# Designing a minibinder for Microbacterium uridine kinase

How does a small protein grip a surface made largely of loops, where greasy side chains lie among charges and exposed backbone? It has to cover the nonpolar groups while compensating the polar ones for the water they lose. That is our problem at this site on uridine kinase from Microbacterium.

Here is the target: MSSENPVETLQRSLRDLLRQNAGNGRLVVAIDALDAAAATAFADGFAAAVGEDGTAVFRTTLADDAGDVRERLVAPFRAGEPFDGGSTPAPERAVLVVDGRFLHASGLRGLWNWSVWLESNPPIGAPRPDLPDAEKQYVRTARPRVAASVIVENSDPAHPVQVFGDFC

And here is our starting binder: MHMYFYPQNYEPIPEDIEELLKELGELAEKDPKKAMEFLEKNKERLKKNGFTIHYLPHGVLLVYEPPEQ

Here is the predicted structure of the unmutated complex.
């Protein structure tokens, strides 16, 4: 018997959790990871899961140095106005899925209704990775693991799992 | 079984704890049941040394949050 698709299973579970925690309206969801390609792939799948019931879903990938995110994207999306250079306002119930790096930085973290932090962690006993200084600084100061609504362990991207702490 | 480590900051881990983590990682690859037993025997020592333990459906994640200086 073929195995289920664990990625889609998790993404549908996260969609259900988003709906439990959010009201009706125009919601903005951030998918944050140090690995930009992982964030994009996960966000595409999550958006597909959200759209399975006919919910209007919009997708945007942010560059590391994207400016005017509130003014060009989030505020007009929420207001039901044309956004991100387009001509089509979002309907009254819609989800905008945004992916990128550094999305919990202080200038951006307040923009999201809900967010996912995707982690890639070394095996126990392996050397700690020598991350670039910008990534170390981000993890230390923005604390995405604390700031995000949900943490996903994505070290094996074919078998991601939601993380729950022993302080629950 | 996957056992992962997330250093929330880059503070040094005491050498004896690093050896403990190496042994745990080796057990996780060879004998997951023994790895879990070893983890449970040492979990209070890990917590005392700044580790939080997250139990996952298919493994464990250790998060290192040492006391600040």
């Amino acid at each position: 018997m073929s195995s289920e698709n664990p990625v889609e299973t998790l993404q549908r579970s996260l969609r259900d959790l988003l709906r439990q925690n959010a009201g009706n309206g125009r919601l903005v969801v951030a998918i944050d990871a140090l690995d930009a390609a992982a964030a994009t792939a996960f966000a595409d799948g999550f958006a597909a899961a959200v759209g399975e019931d006919g919910t209007a879903v919009f997708r945007t990938t942010l560059a590391d140095d994207a400016g005017d995110v509130r003014e060009r994207l989030v505020a007009p999306f929420r207001a039901g106005e044309p956004f991100d250079g387009g001509s089509t306002p979002a309907p009254e119930r819609a989800v905008l899925v945004v992916d990128g790096r550094f999305l919990h930085a202080s200038g951006l973290r307040g923009l999201w209704n809900w967010s996912v932090w995707l982690e890639s962690n070394p095996p126990i006993g392996a050397p700690r990775p020598d991350l670039p200084d910008a990534e170390k600084q981000y993890v230390r100061t923005a604390r995405p693991r604390v700031a995000a609504s949900v943490i996903v362990e994505n070290s094996d991207p074919a078998h991601p799992v939601q993380v729950f702490g022993d302080f629950c | 079984m996957h056992m992962y480590f997330y250093p929330q900051n880059y503070e040094p881990i005491p050498e004896d704890i690093e050896e403990l983590l190496k042994e745990l990682g080796e057990l996780a690859e060879k004998d997951p049941k023994k790895a879990m037993e070893f983890l449970e025997k040492n979990k209070e020592r890990l917590k005392k040394n700044g580790f939080t333990i997250h139990y996952l459906p298919h493994g464990v994640l250790l998060v290192y949050e040492p006391p600040e200086q």

All the structures and binding effects we discuss come from prediction, with nothing measured. Each variant is compared with the reference, meaning the best design so far. The binder has 69 residues, so any number above 100 belongs to the target.

## The first strand

We begin with Y6->R. The binder's tyrosine rests against target residues E119, N121 and R145. Applied to the reference, this substitution is predicted to disfavor binding, so Y6 stays. The arginine variant cannot be placed reliably, and we can only suspect that losing the ring, or bringing positive charge toward R145, is costly.

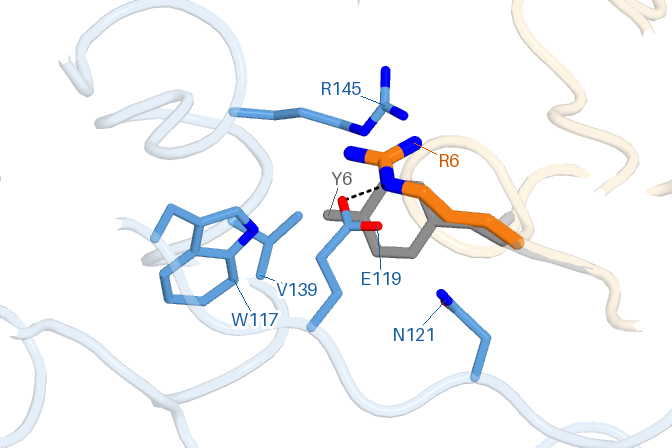
Y6->R, with the old side chain in gray, the new one in orange, and target residues W117, E119, N121, V139 and R145 in blue. In every panel, a dashed line is a polar contact in that particular model; the description keeps to bonds found in a majority of the models.

Next door is F5->M. The phenylalanine touches the target's I124 and R128, while its backbone hydrogen-bonds to that of P122. The thing to know here is that the predicted interaction is about the same, and F5 stays. Methionine keeps P122 and I124 but loses R128. Other contacts come and go, perhaps cancelling out.

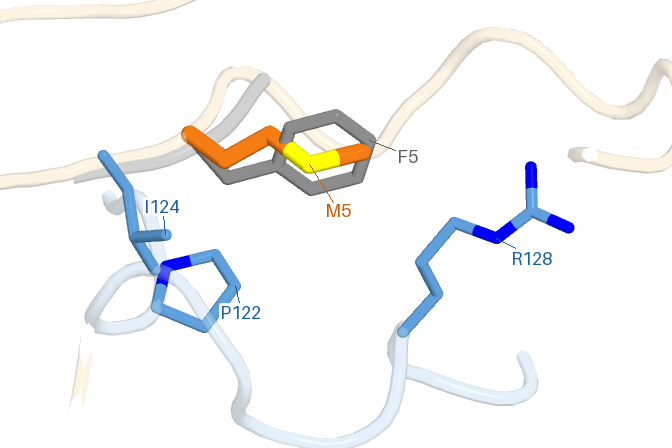
F5->M beside target residues P122, I124 and R128.

## The hairpin and the N-terminal end

Now take H2->R with H58->N. On the first strand, H2 grazes the target's D156; H58, in the loop joining the second and third strands, has no steady partner. Together: a better predicted binder, and our new reference. N58 lies against V161, while R2 finds no lasting contact. That hints at position 58, but this pair cannot separate the two effects.

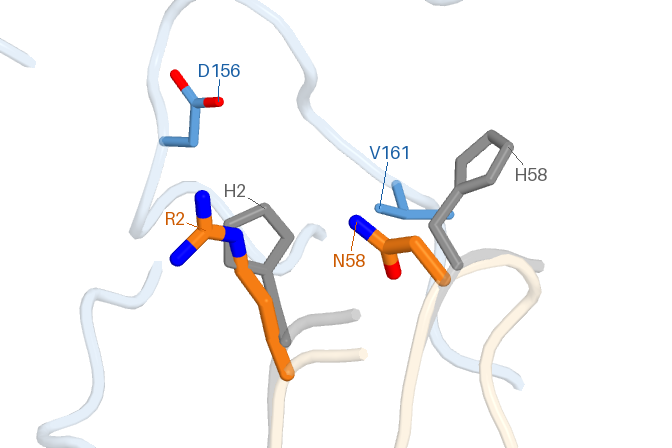
H2->R and H58->N with target residues D156 and V161.

N58->W replaces that asparagine beside the target's V161. Applied to the reference, it disfavors binding in the model, so we keep N58. Tryptophan reaches both E153 and V161, but the binder's H54 loses its contact with V163. The bulky ring may unsettle the neighboring strand.

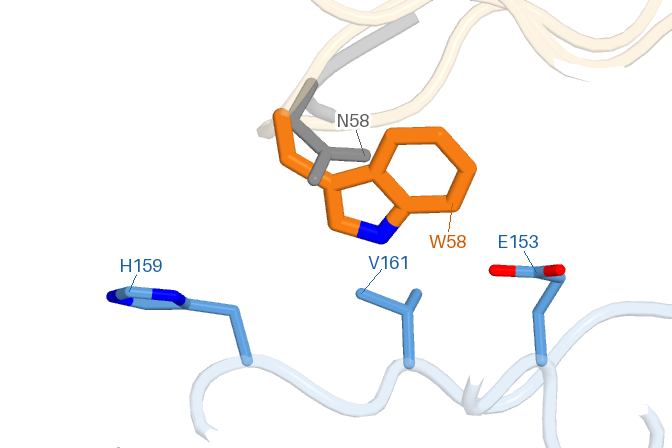
N58->W with target residues E153, H159 and V161.

On the second strand, T52->Y changes a threonine with no consistent target contact. What matters is that it leaves the computed interaction about where it was, and T52 remains. The tyrosine does reach the target's F167, apparently for little net return.

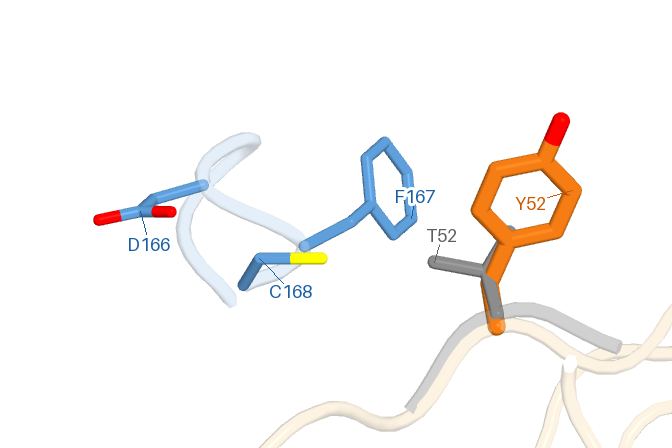
T52->Y with target residues D166, F167 and C168.

## The first strand and the facing target loop

Consider Y4->R, where the tyrosine lies against the target's N121, E153 and S155. The result: no clear change in predicted binding, so Y4 stays. Arginine touches N121, P122 and S155 and hydrogen-bonds to the N121 backbone, plausibly an even trade for the ring.

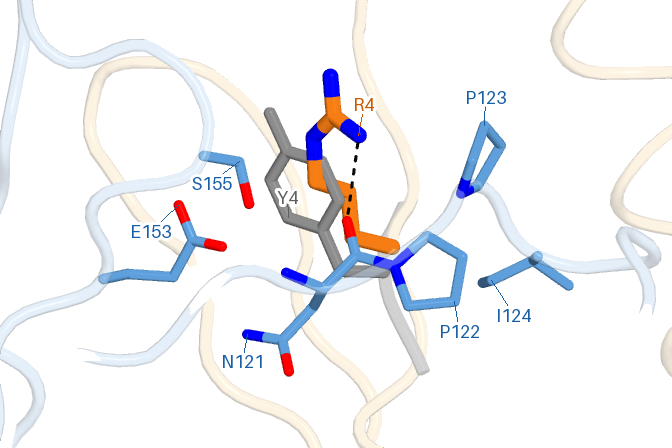
Y4->R with target residues N121, P122, P123, I124, E153 and S155.

M3->V alters a residue that both touches the target's I124 and pairs with its backbone. Applied to the reference, it is expected to disfavor binding, and we retain M3. Valine preserves both interactions, yet the binder's L24 and L62 lose touch with I124. The longer, flexible methionine probably helps this hydrophobic cluster fit together.

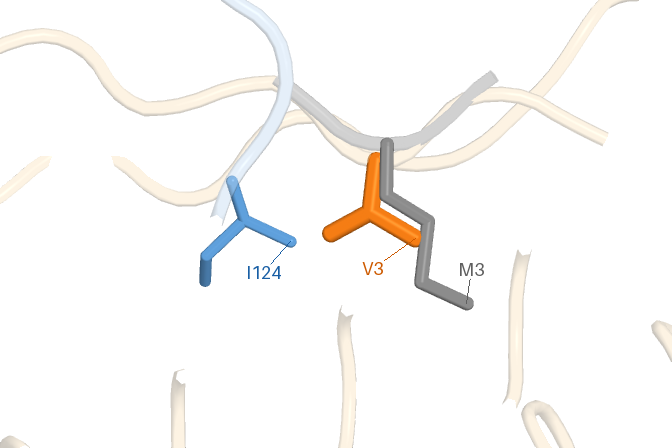
M3->V beside target residue I124.

The next variant combines F5->D with L24->F, on the first helix. Both original residues touch the target's I124, and F5 also meets R128 and the P122 backbone. The thing to know about this pair is that it leaves predicted binding essentially alone, so neither is adopted. D5 keeps only the backbone bond, while F24 still touches I124. Either the ring at position 5 is dispensable or F24 may be compensating.

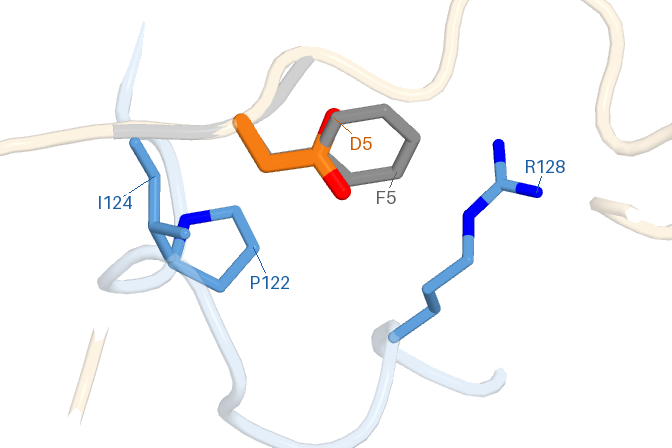
F5->D with target residues P122, I124 and R128.

Further along comes P7->E, at a proline resting against the target's R128. The prediction: a far better binder, which becomes the reference. Glutamate forms a salt bridge with R128. The binder's Y6 now reaches V139, and Q8 touches R143 and hydrogen-bonds to the V139 backbone, although L61 loses N121. Charge pairing is a likely reason, and removing proline's constraint may also let its neighbors settle.

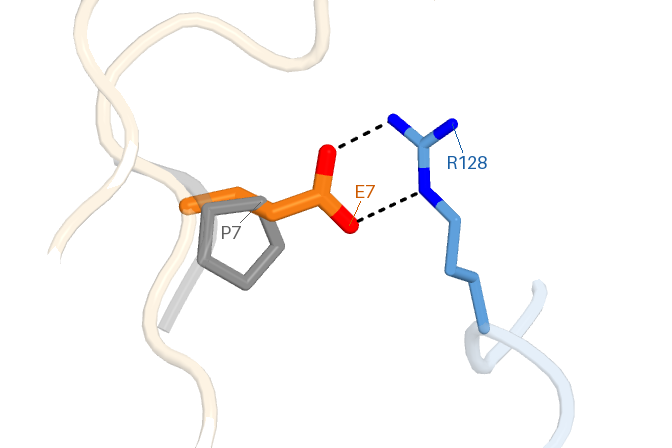
P7->E beside target residue R128.

## Around the target's R143 and R145

H54->K and V63->H change the second and third strands together. H54 touches the target's V163 and G165 and hydrogen-bonds to the F164 backbone; V63 just brushes R145. Applied to the reference, the pair is computed to be roughly neutral and is set aside. Both new residues reach F167, and H63 hydrogen-bonds to R145. The binder's L61 gains R145 while Y6 loses V139, so gains may simply balance losses.

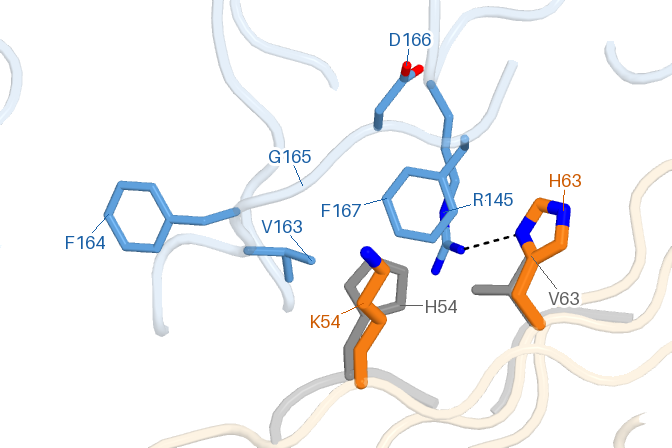
H54->K and V63->H with target residues R145 and V163 through F167.

In the binder's tail, E65->R replaces a glutamate that forms a salt bridge with the target's R143. The thing to know is that it greatly weakens the predicted interaction, so E65 stays. Two positive charges now sit close together, and the binder's Y6 and Q8 lose their hold on V139. Attraction has probably become repulsion, and a new bridge from the binder's R2 to D156 does not make up for it.

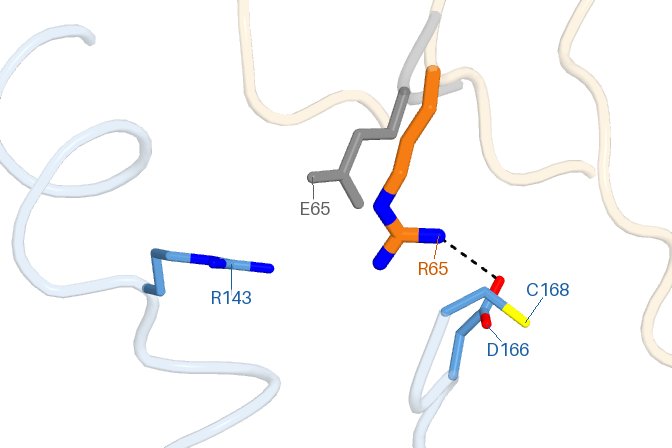
E65->R with target residues R143, D166 and C168.

Now pair F5->L with Q8->E. F5 contacts the target's I124 and P122 backbone; Q8, just past the first strand, touches R143 and bonds to the V139 backbone. Together: a worse predicted binder, so we keep neither. Leucine preserves the contacts of F5. E8 gains a salt bridge with R143 and touches V139, but the hydrogen bond is gone, and Y6 and Y10 lose V139. Glutamate cannot donate a hydrogen bond as glutamine's amide can, which may matter, though either substitution could be responsible.

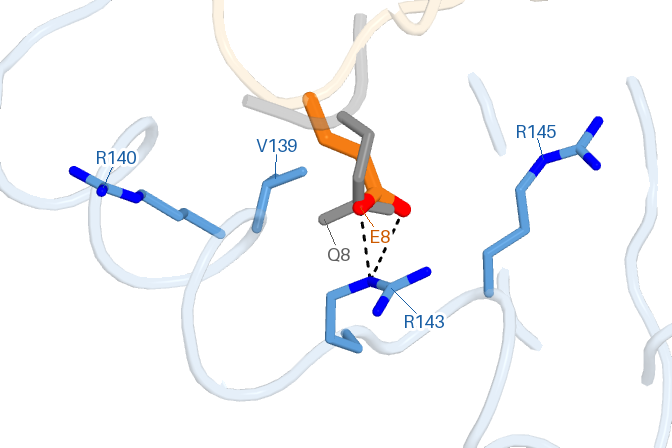
Q8->E with target residues V139, R140, R143 and R145.

## Along the paired backbones

We return to F5->M, now in a reference where F5 touches the target's I124 and pairs with P122. Applied here, it is predicted to favor binding, and we carry it forward. Methionine keeps the backbone bond and trades I124 for R128. Why was it neutral before? Perhaps E7 now holds R128 within reach, although positions 2 and 58 have changed too.

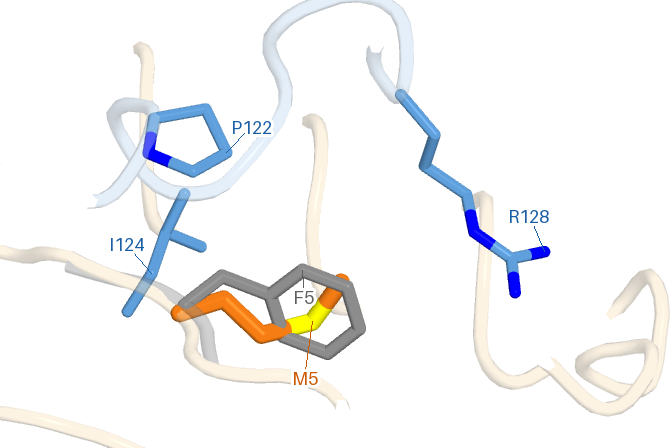
F5->M with target residues P122, I124 and R128.

R2->H restores the starting residue where arginine now forms a salt bridge with the target's D156. The point here is that the modelled interaction hardly changes, and R2 remains. Histidine only skims D156, so the bridge seems to be worth little. This also suggests that N58 supplied the earlier joint gain, though the background differs.

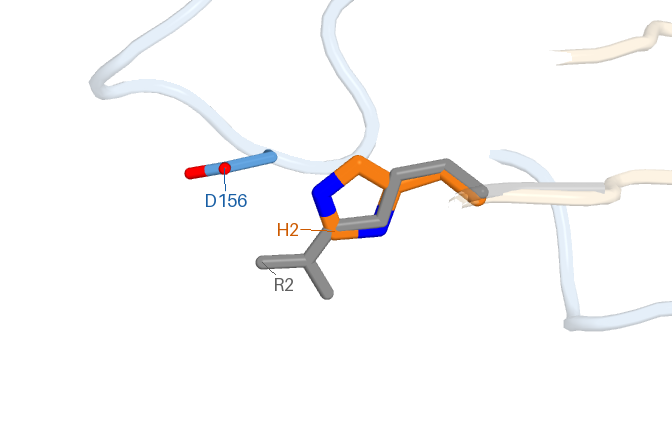
R2->H beside target residue D156.

## The binder's tail and first helix

E68->K reverses a charge in the tail, where glutamate has no regular target partner. The result: no real change in expected binding, and E68 stays. Lysine finds no partner either, so this charge is probably too remote to matter.

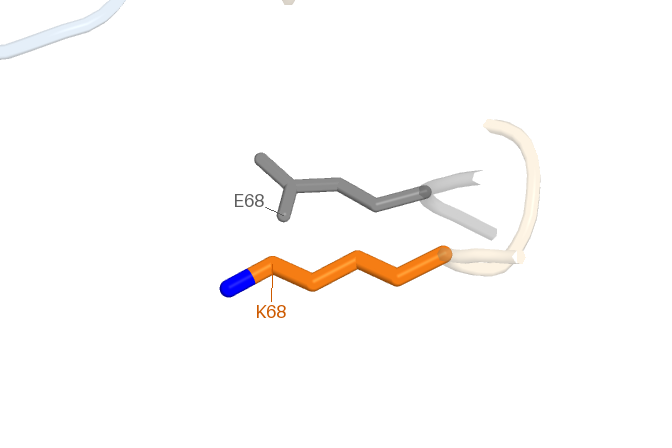
E68->K, with no target residue near enough to be drawn.

On the first helix, E18->Q neutralizes a glutamate that bridges to the target's R128. Applied to the reference, it is predicted to be about neutral, so we retain E18. Glutamine makes no steady contact. With E7 already paired to R128, a second acid may be redundant.

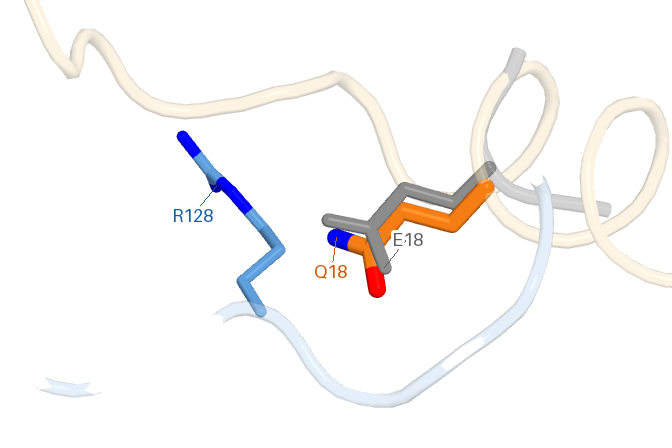
E18->Q with target residue R128.

## The whole interface

The best design carries H2->R, F5->M, P7->E and H58->N. Its interface is modelled with confidence, and it is predicted to bind far better than the start.

Here is its sequence: MRMYMYEQNYEPIPEDIEELLKELGELAEKDPKKAMEFLEKNKERLKKNGFTIHYLPNGVLLVYEPPEQ

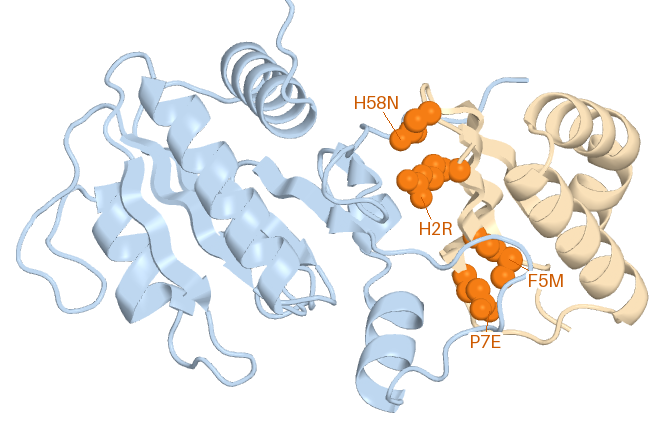
The final complex, with the target in pale blue, the binder in pale orange, and side chains that differ from the start as orange spheres.

So what does this target want? The predictions favor a first strand whose positions 3 and 5 pair with the target backbone at I124 and P122, with M3, L21, L24 and L62 gathered around the I124 side chain. Above all, they favor glutamates at binder positions 7 and 65, facing the target's R128 and R143. They also prefer tyrosine at 6, a compact asparagine at 58, possibly glutamine at 8, and methionine at 5 once the other substitutions are present.

They argue against arginine at 6 and especially 65, valine at 3, and tryptophan at 58. Positions 2, 4, 18, 52 and 68 tolerate the alternatives tried, a reminder that adding or losing a contact, even a salt bridge, need not change predicted binding.